The site on this target, a LAGLIDADG homing endonuclease domain-containing protein from the TACK group of archaea, mixes aromatic and aliphatic side chains with charged ones. A binder must cover the oily surface without stranding polar groups away from water or a partner.

Target sequence: MKKFSVLDAKKVLYSILNGELDRKKGLEKLASIKTKNKVLKGYIFGVTSILDKKYKRYSFNVDNANLKDLKRLEKIMSELGNNRFLSDFEKGYFLSWKDYLQYILRKLGRGIYNQ

Starting design, a 94-residue helical minibinder: SSSSSLSPSERERERREARAQARRSARFVRTLIRAAQNPDREAERERDPRASEEERAMVRSVRRLLRGLDSPALISAVLGHLLILPAVEAAANQ

Here is the predicted structure of the unmutated complex.
Amino acid sequence: MKKFSVLDAKKVLYSILNGELDRKKGLEKLASIKTKNKVLKGYIFGVTSILDKKYKRYSFNVDNANLKDLKRLEKIMSELGNNRFLSDFEKGYFLSWKDYLQYILRKLGRGIYNQ
Amino acid sequence: SSSSSLSPSERERERREARAQARRSARFVRTLIRAAQNPDREAERERDPRASEEERAMVRSVRRLLRGLDSPALISAVLGHLLILPAVEAAANQ
């Protein structure tokens, strides 16, 4: 390895969501990353907005969203995260939200089957 | 600030690139507002031969996004984030 990548940040996000990594420790790890990669900077800020209550005003409210709304929001975040007219920081932010929503959607799929 | 490892000329190039990207992002936001307010007019702009290819591509991108943004609350949330993220990035680079 090498340099810390967006994929590495995604692994941290999913490890926290799976309960495998303490939320505060994971956020501290991400905050410690020094990088010039603007996509990664935006991604880390996005993860912070997802997980840290102090950054709630920079987040999207998904607490009461139904399956249809979650699928729609994931599509929107994916479109923004791949949008050539947005900055790399903006793309990184929306990519983190897309990955978070994909995680939620997978968990809901498993929960439906296990009912 | 002493935190930068860039030369003065590299720092100025970085500032120029950041300003250009900020202008592009601002045009995207304005296009999103216009297309949300008047979808038929923006559909005409997508096909307007007097507009640049970049402008038509931007309208096309915005109109695709709006198919998913089917409520004023969701439009406002996306716009709010698009308006604030450049300032967040600027603060993070300090």

All structures and outcomes here are computed, by predicting each complex and scoring its interface, and none is measured. Mutations are always in the binder, and each mutant is compared with the reference, the best design so far.

## R24H + L65R + V88L

Binder Arg24 rests on target Phe85, Leu65 on target Ile76, Glu79 and Leu80, and Val88 on target Phe45, Tyr58 and Phe89. The mutant ranks far lower. Its complex cannot be modelled reliably, so no contacts point to the mutation responsible.

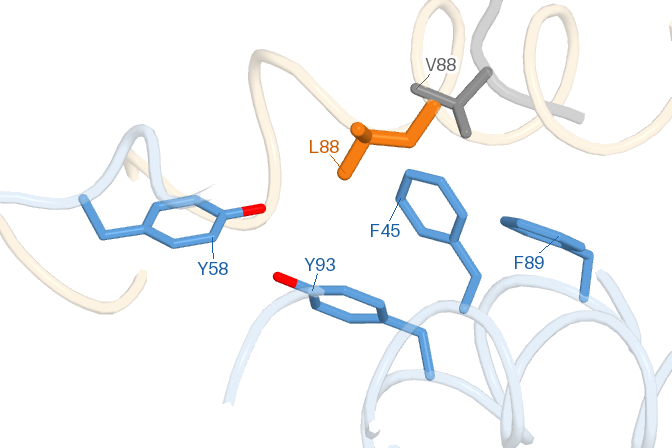
V88L beside target Phe45, Tyr58, Phe89 and Tyr93, with the old side chain gray, the new one orange and target residues blue. In every panel, a dashed line is a polar contact in that particular model; some don't hold up in repeat predictions, and the text doesn't count them.

## L65F + V78I + L85V

Alongside binder Leu65, this changes two helix 4 residues: Val78, which only grazes the target, and Leu85, which sits against target Phe45, Glu90, Tyr93 and Phe94. The result is far inferior by the score. Phe65 keeps target Ile76 and Leu80, and Ile78 gains contacts, but Val85 loses target Phe45 and Phe94. Valine may be too short for this aromatic cluster.

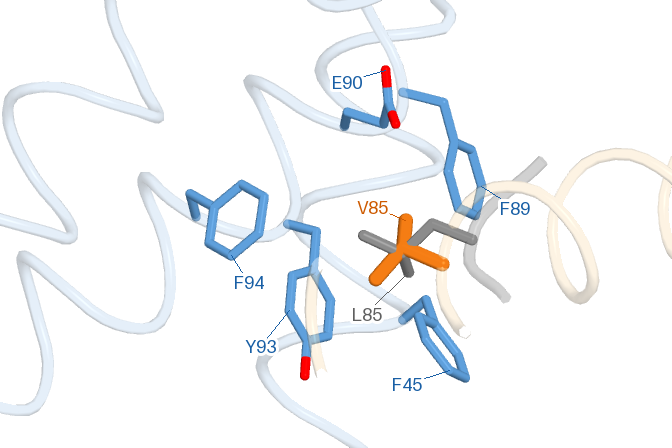
L85V with target Phe45, Phe89, Glu90, Tyr93 and Phe94.

## F28L + A77L + L85M

Binder Phe28, in helix 1, covers target Asn83, Phe85 and Leu86; Ala77 meets target Phe60; Leu85 occupies the aromatic cluster. Together the mutations are predicted to destabilize the complex greatly. Leu77 retains its partner, but Leu28 loses target Asn83 and Met85 loses target Phe45 and Phe94. Methionine's length apparently does not replace leucine's branched shape, though its effect is not isolated.

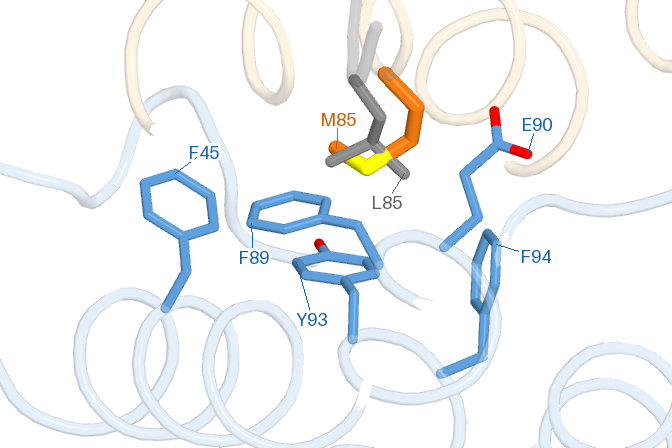
L85M with target Phe45, Phe89, Glu90, Tyr93 and Phe94.

## R64F + L85G + E89M

Binder Arg64 forms a salt bridge with target Glu79, while Leu85 and Glu89 lie along helix 4, the latter against target Phe89. This mutant falls far lower in the ranking. Phe64 touches target Glu79 without pairing its charge, and neither Gly85 nor Met89 holds a lasting contact. Glycine probably costs both packing and helix stability.

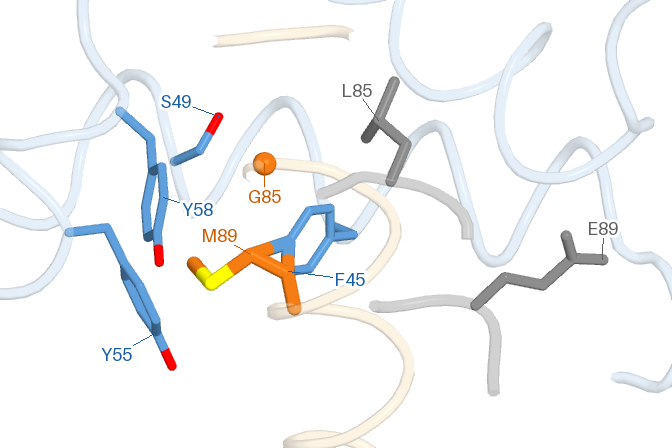
L85G + E89M with target Phe45, Ser49, Tyr55 and Tyr58, the old binder laid onto the new pose.

## F28M + A77W + L82Y

Binder Phe28 and Leu82 share target Leu86; Leu82 also reaches target Phe94, and Ala77 faces target Phe60. By the score, the mutant is much inferior. No dependable pose emerges. Crowding by tryptophan or burial of tyrosine's hydroxyl are possible but unconfirmed causes.

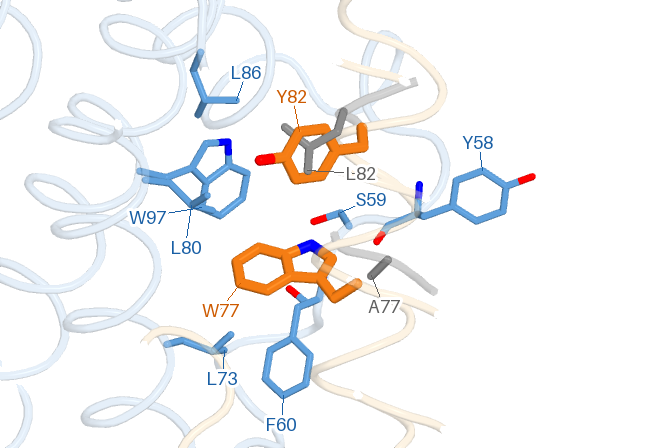
A77W + L82Y with target Tyr58, Ser59, Phe60, Leu73, Leu80, Leu86 and Trp97.

## Q21F

Binder Gln21, in helix 1, hydrogen-bonds to the backbone of target Phe85 and leans on target Ser87. Its replacement ranks lower. Phe21 keeps the contact with target Ser87 but cannot make the bond, suggesting that this exposed loop backbone prefers a polar partner.

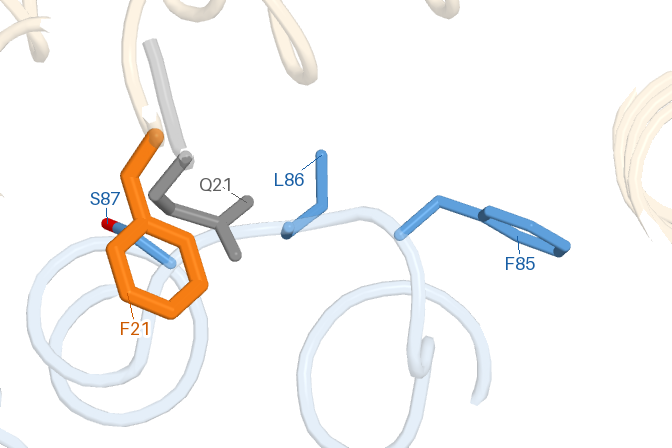
Q21F with target Phe85, Leu86 and Ser87.

## F28A + L82H + L85E

Binder Phe28, Leu82 and Leu85 together cover a largely hydrophobic stretch that includes target Phe85, Leu86 and Phe94. Severe destabilization of the complex is predicted. The binder's placement becomes uncertain, plausibly because a ring is removed and polar groups enter an oily patch, with Glu85 also facing the like charge of target Glu90.

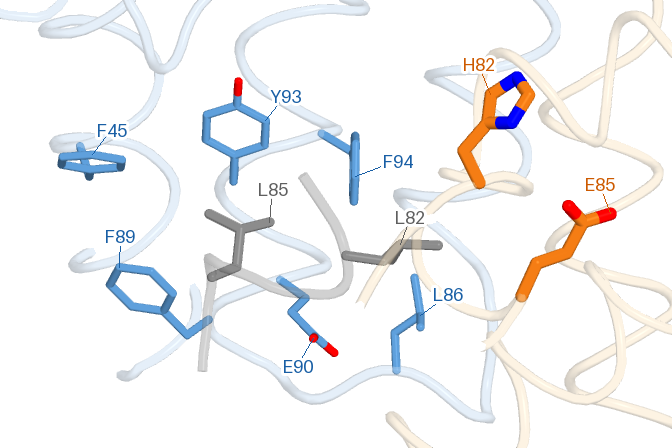
L85E + L82H with target Phe45, Leu86, Phe89, Glu90, Tyr93 and Phe94, the mutant laid onto the reference pose.

## S25R

Binder Ser25, in helix 1, hydrogen-bonds to target Glu90. The mutant ranks about level with the reference, which is retained. Arg25 forms a salt bridge with the same glutamate, perhaps merely exchanging one adequate polar interaction for another.

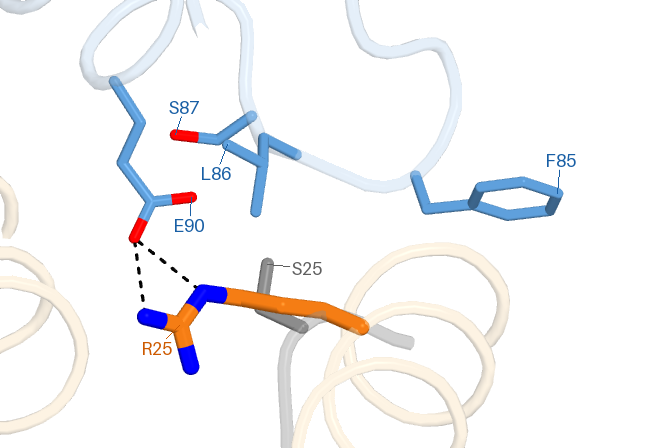
S25R with target Phe85, Leu86, Ser87 and Glu90.

## L65F + V78I + L85Y

Binder Leu65, on target Ile76, Glu79 and Leu80, and the barely engaged Val78 change as before, while Leu85 in the aromatic cluster now becomes tyrosine. The mutant ranks much lower. Unlike the valine version it yields no trustworthy pose, so tyrosine may be too bulky here. The shared mutations could contribute to both results.

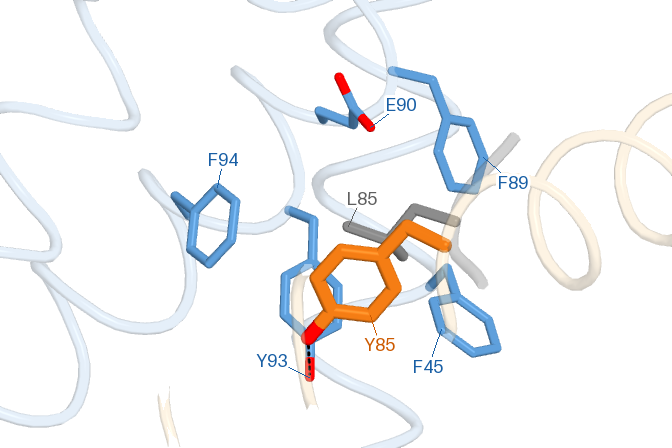
L85Y with target Phe45, Phe89, Glu90, Tyr93 and Phe94.

## R24K + F28W + L82F

Binder Arg24 and Phe28 both touch target Phe85, and Leu82 touches target Leu86 and Phe94. The score is essentially unchanged, and the reference stays. All three replacements preserve their contacts, and Trp28 adds target Leu80, although binder His81 loses target Tyr58. There seems to be room for larger hydrophobic rings at 28 and 82, without net benefit in this combination.

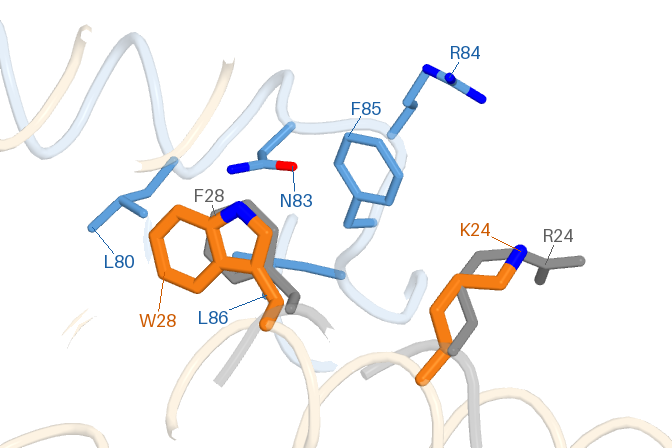
F28W + R24K with target Leu80, Asn83, Arg84, Phe85 and Leu86.

## Q21R + S61E + P86S

Binder Gln21 bonds to the backbone of target Phe85, Ser61 bonds to target Asn83 and touches target Phe85, and Pro86 skims target Glu90. The combination is inferior by the score. Glu61 and Ser86 behave much like their predecessors, but Arg21 finds no stable partner. As with Q21F, the missing backbone bond may matter, as may the lost bond between binder His81 and target Tyr93.

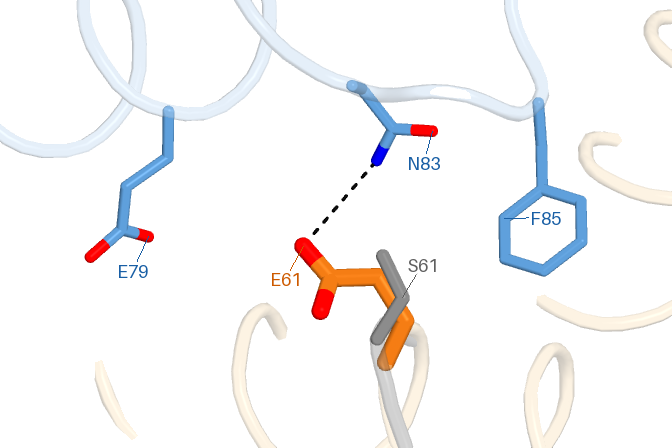
S61E with target Glu79, Asn83 and Phe85.

## S61K + V78R + L82M

Binder Ser61 bonds to target Asn83, Val78 lies close to target Phe60, Ile76 and Leu80, and Leu82 bridges target Leu86 and Phe94. These mutations are predicted to destabilize the complex strongly. Lys61 hardly reaches the target, Met82 loses target Leu86, and Arg78 presses on target Phe60. Putting a charge in such nonpolar surroundings is a likely contributor.

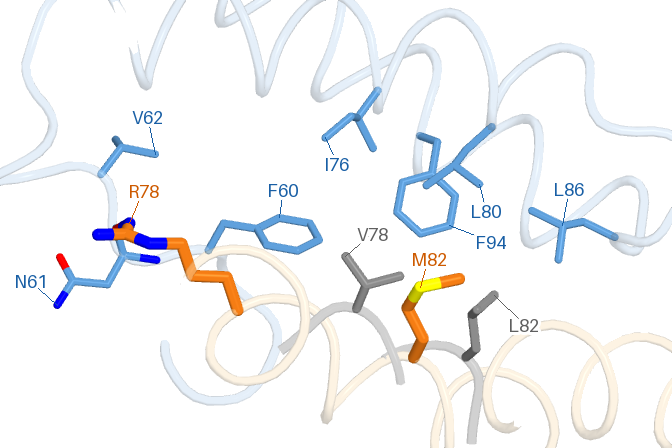
L82M + V78R with target Phe60, Asn61, Val62, Ile76, Leu80, Leu86 and Phe94.

## L65K

Binder Leu65, in helix 3, spans target Ile76, Glu79 and Leu80. This mutant is superior by the score and becomes the reference. Lys65 lies along target Lys75 and Ile76 and forms a salt bridge with target Glu79, while binder Glu54 gains one with target Arg84. Lysine probably suits this border by offering both a hydrocarbon stem and a charged tip. Positive charge at 65 is therefore unlikely to explain the earlier L65R mutant by itself.

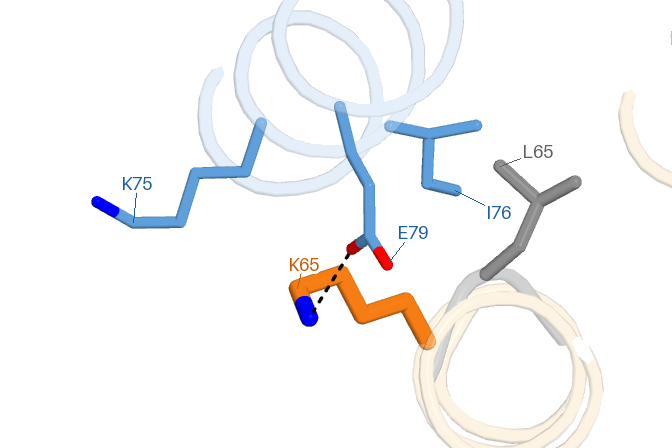
L65K with target Lys75, Ile76 and Glu79, the old binder laid onto the new pose.

## S25N + V29L + L66H

In the new reference, binder Ser25 bonds to target Glu90 and the backbone of target Phe85, Val29 brushes target Leu86, and Leu66 rests on target Ile76. The mutant ranks far lower. With no credible pose the cause remains open, although histidine removes a hydrophobic partner for target Ile76.

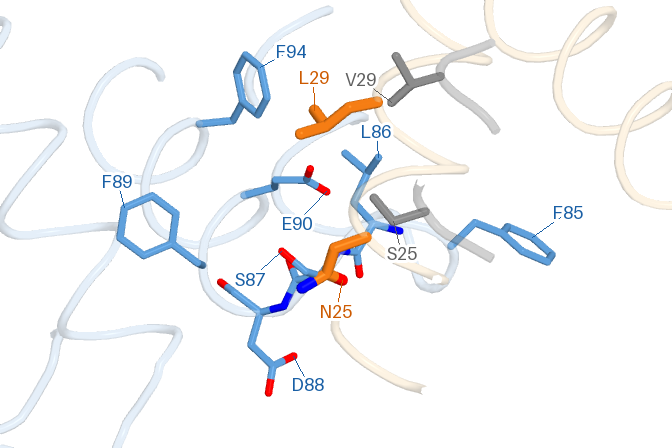
S25N + V29L with target Phe85, Leu86, Ser87, Asp88, Phe89, Glu90 and Phe94, the mutant laid onto the reference pose.

## A18T + K65L + G80A

Binder Ala18 and Gly80 have no persistent target contacts, while Lys65 pairs with target Glu79. The mutant is predicted to stabilize the complex and becomes the reference. Thr18 hydrogen-bonds to target Lys38, and binder Ser5 and Gln21 gain bonds to target Lys36 and Asp88, respectively. The restored Leu65 meets target Leu80. Ala80 makes no steady contact but may stiffen helix 4. No single mutation can take the credit, and leucine is not shown to beat lysine.

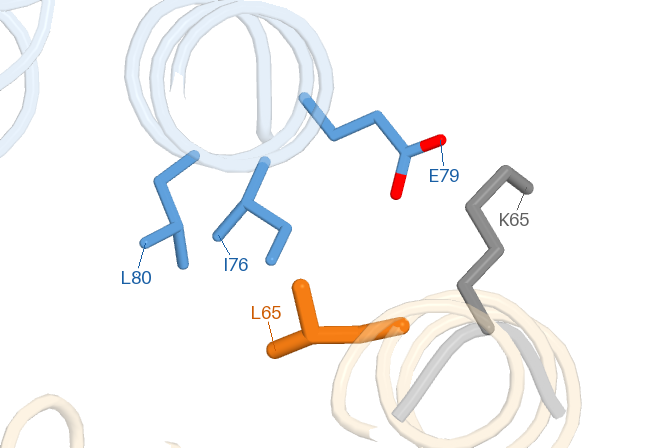
K65L with target Ile76, Glu79 and Leu80, the old binder laid onto the new pose.

## S9E + E44R + M58E

Binder Ser9 and Glu44 make no regular contact with the target, and Met58 lies on target Phe85. The ranking barely moves, so the reference stands. Glu9 and Arg44 remain unengaged, and Glu58 still touches target Phe85, presumably through its methylene groups.

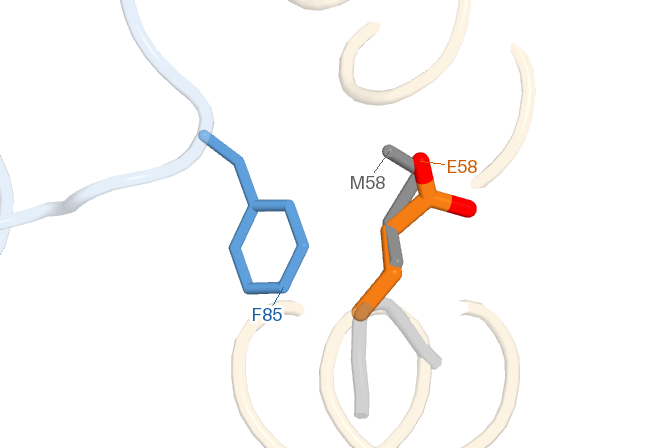
M58E with target Phe85.

## The final design

The best design carries A18T + G80A, with position 65 back at leucine. It ranks higher than the start, and its interface is predicted with confidence.

Final sequence: SSSSSLSPSERERERRETRAQARRSARFVRTLIRAAQNPDREAERERDPRASEEERAMVRSVRRLLRGLDSPALISAVLAHLLILPAVEAAANQ

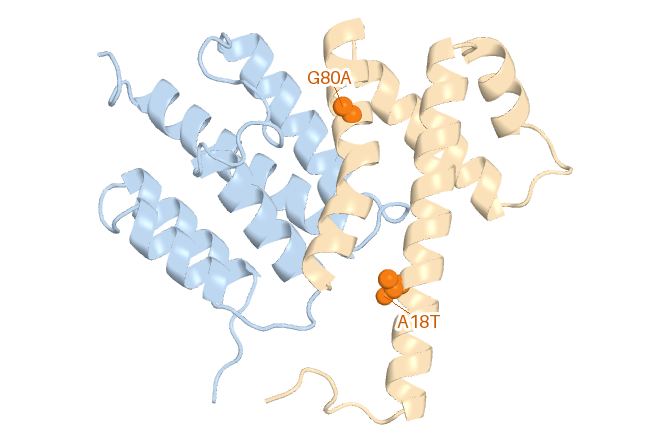
The final complex, target pale blue and binder pale orange, with side chains that differ from the start as orange spheres.

## What this target wants

The predictions favor a hydrophobic core along binder helix 4. Leu85 fits among target Phe45, Tyr93 and Phe94, and every mutant replacing it ranks far lower, though each carries other mutations too. Binder Val88 and Leu82 flank it, and His81 supplies hydrogen bonds to target Tyr93 and the backbone of target Tyr58 and Ser59. Position 82 accepts leucine or phenylalanine, while position 28 appears to need an aromatic ring over target Phe85 and Leu86.

Around that core, the predictions favor matched polar groups: glutamine at binder position 21 for the target's loop, serine or arginine at 25 for target Glu90, and possibly threonine at 18 for target Lys38. Position 65 accommodates leucine or lysine, and alanine at 80 may support the helix.

The models argue against phenylalanine at 21 and, less directly, against resizing Leu85, shrinking Phe28, adding bulk at 77, or placing polar side chains at 78, 82 and 85.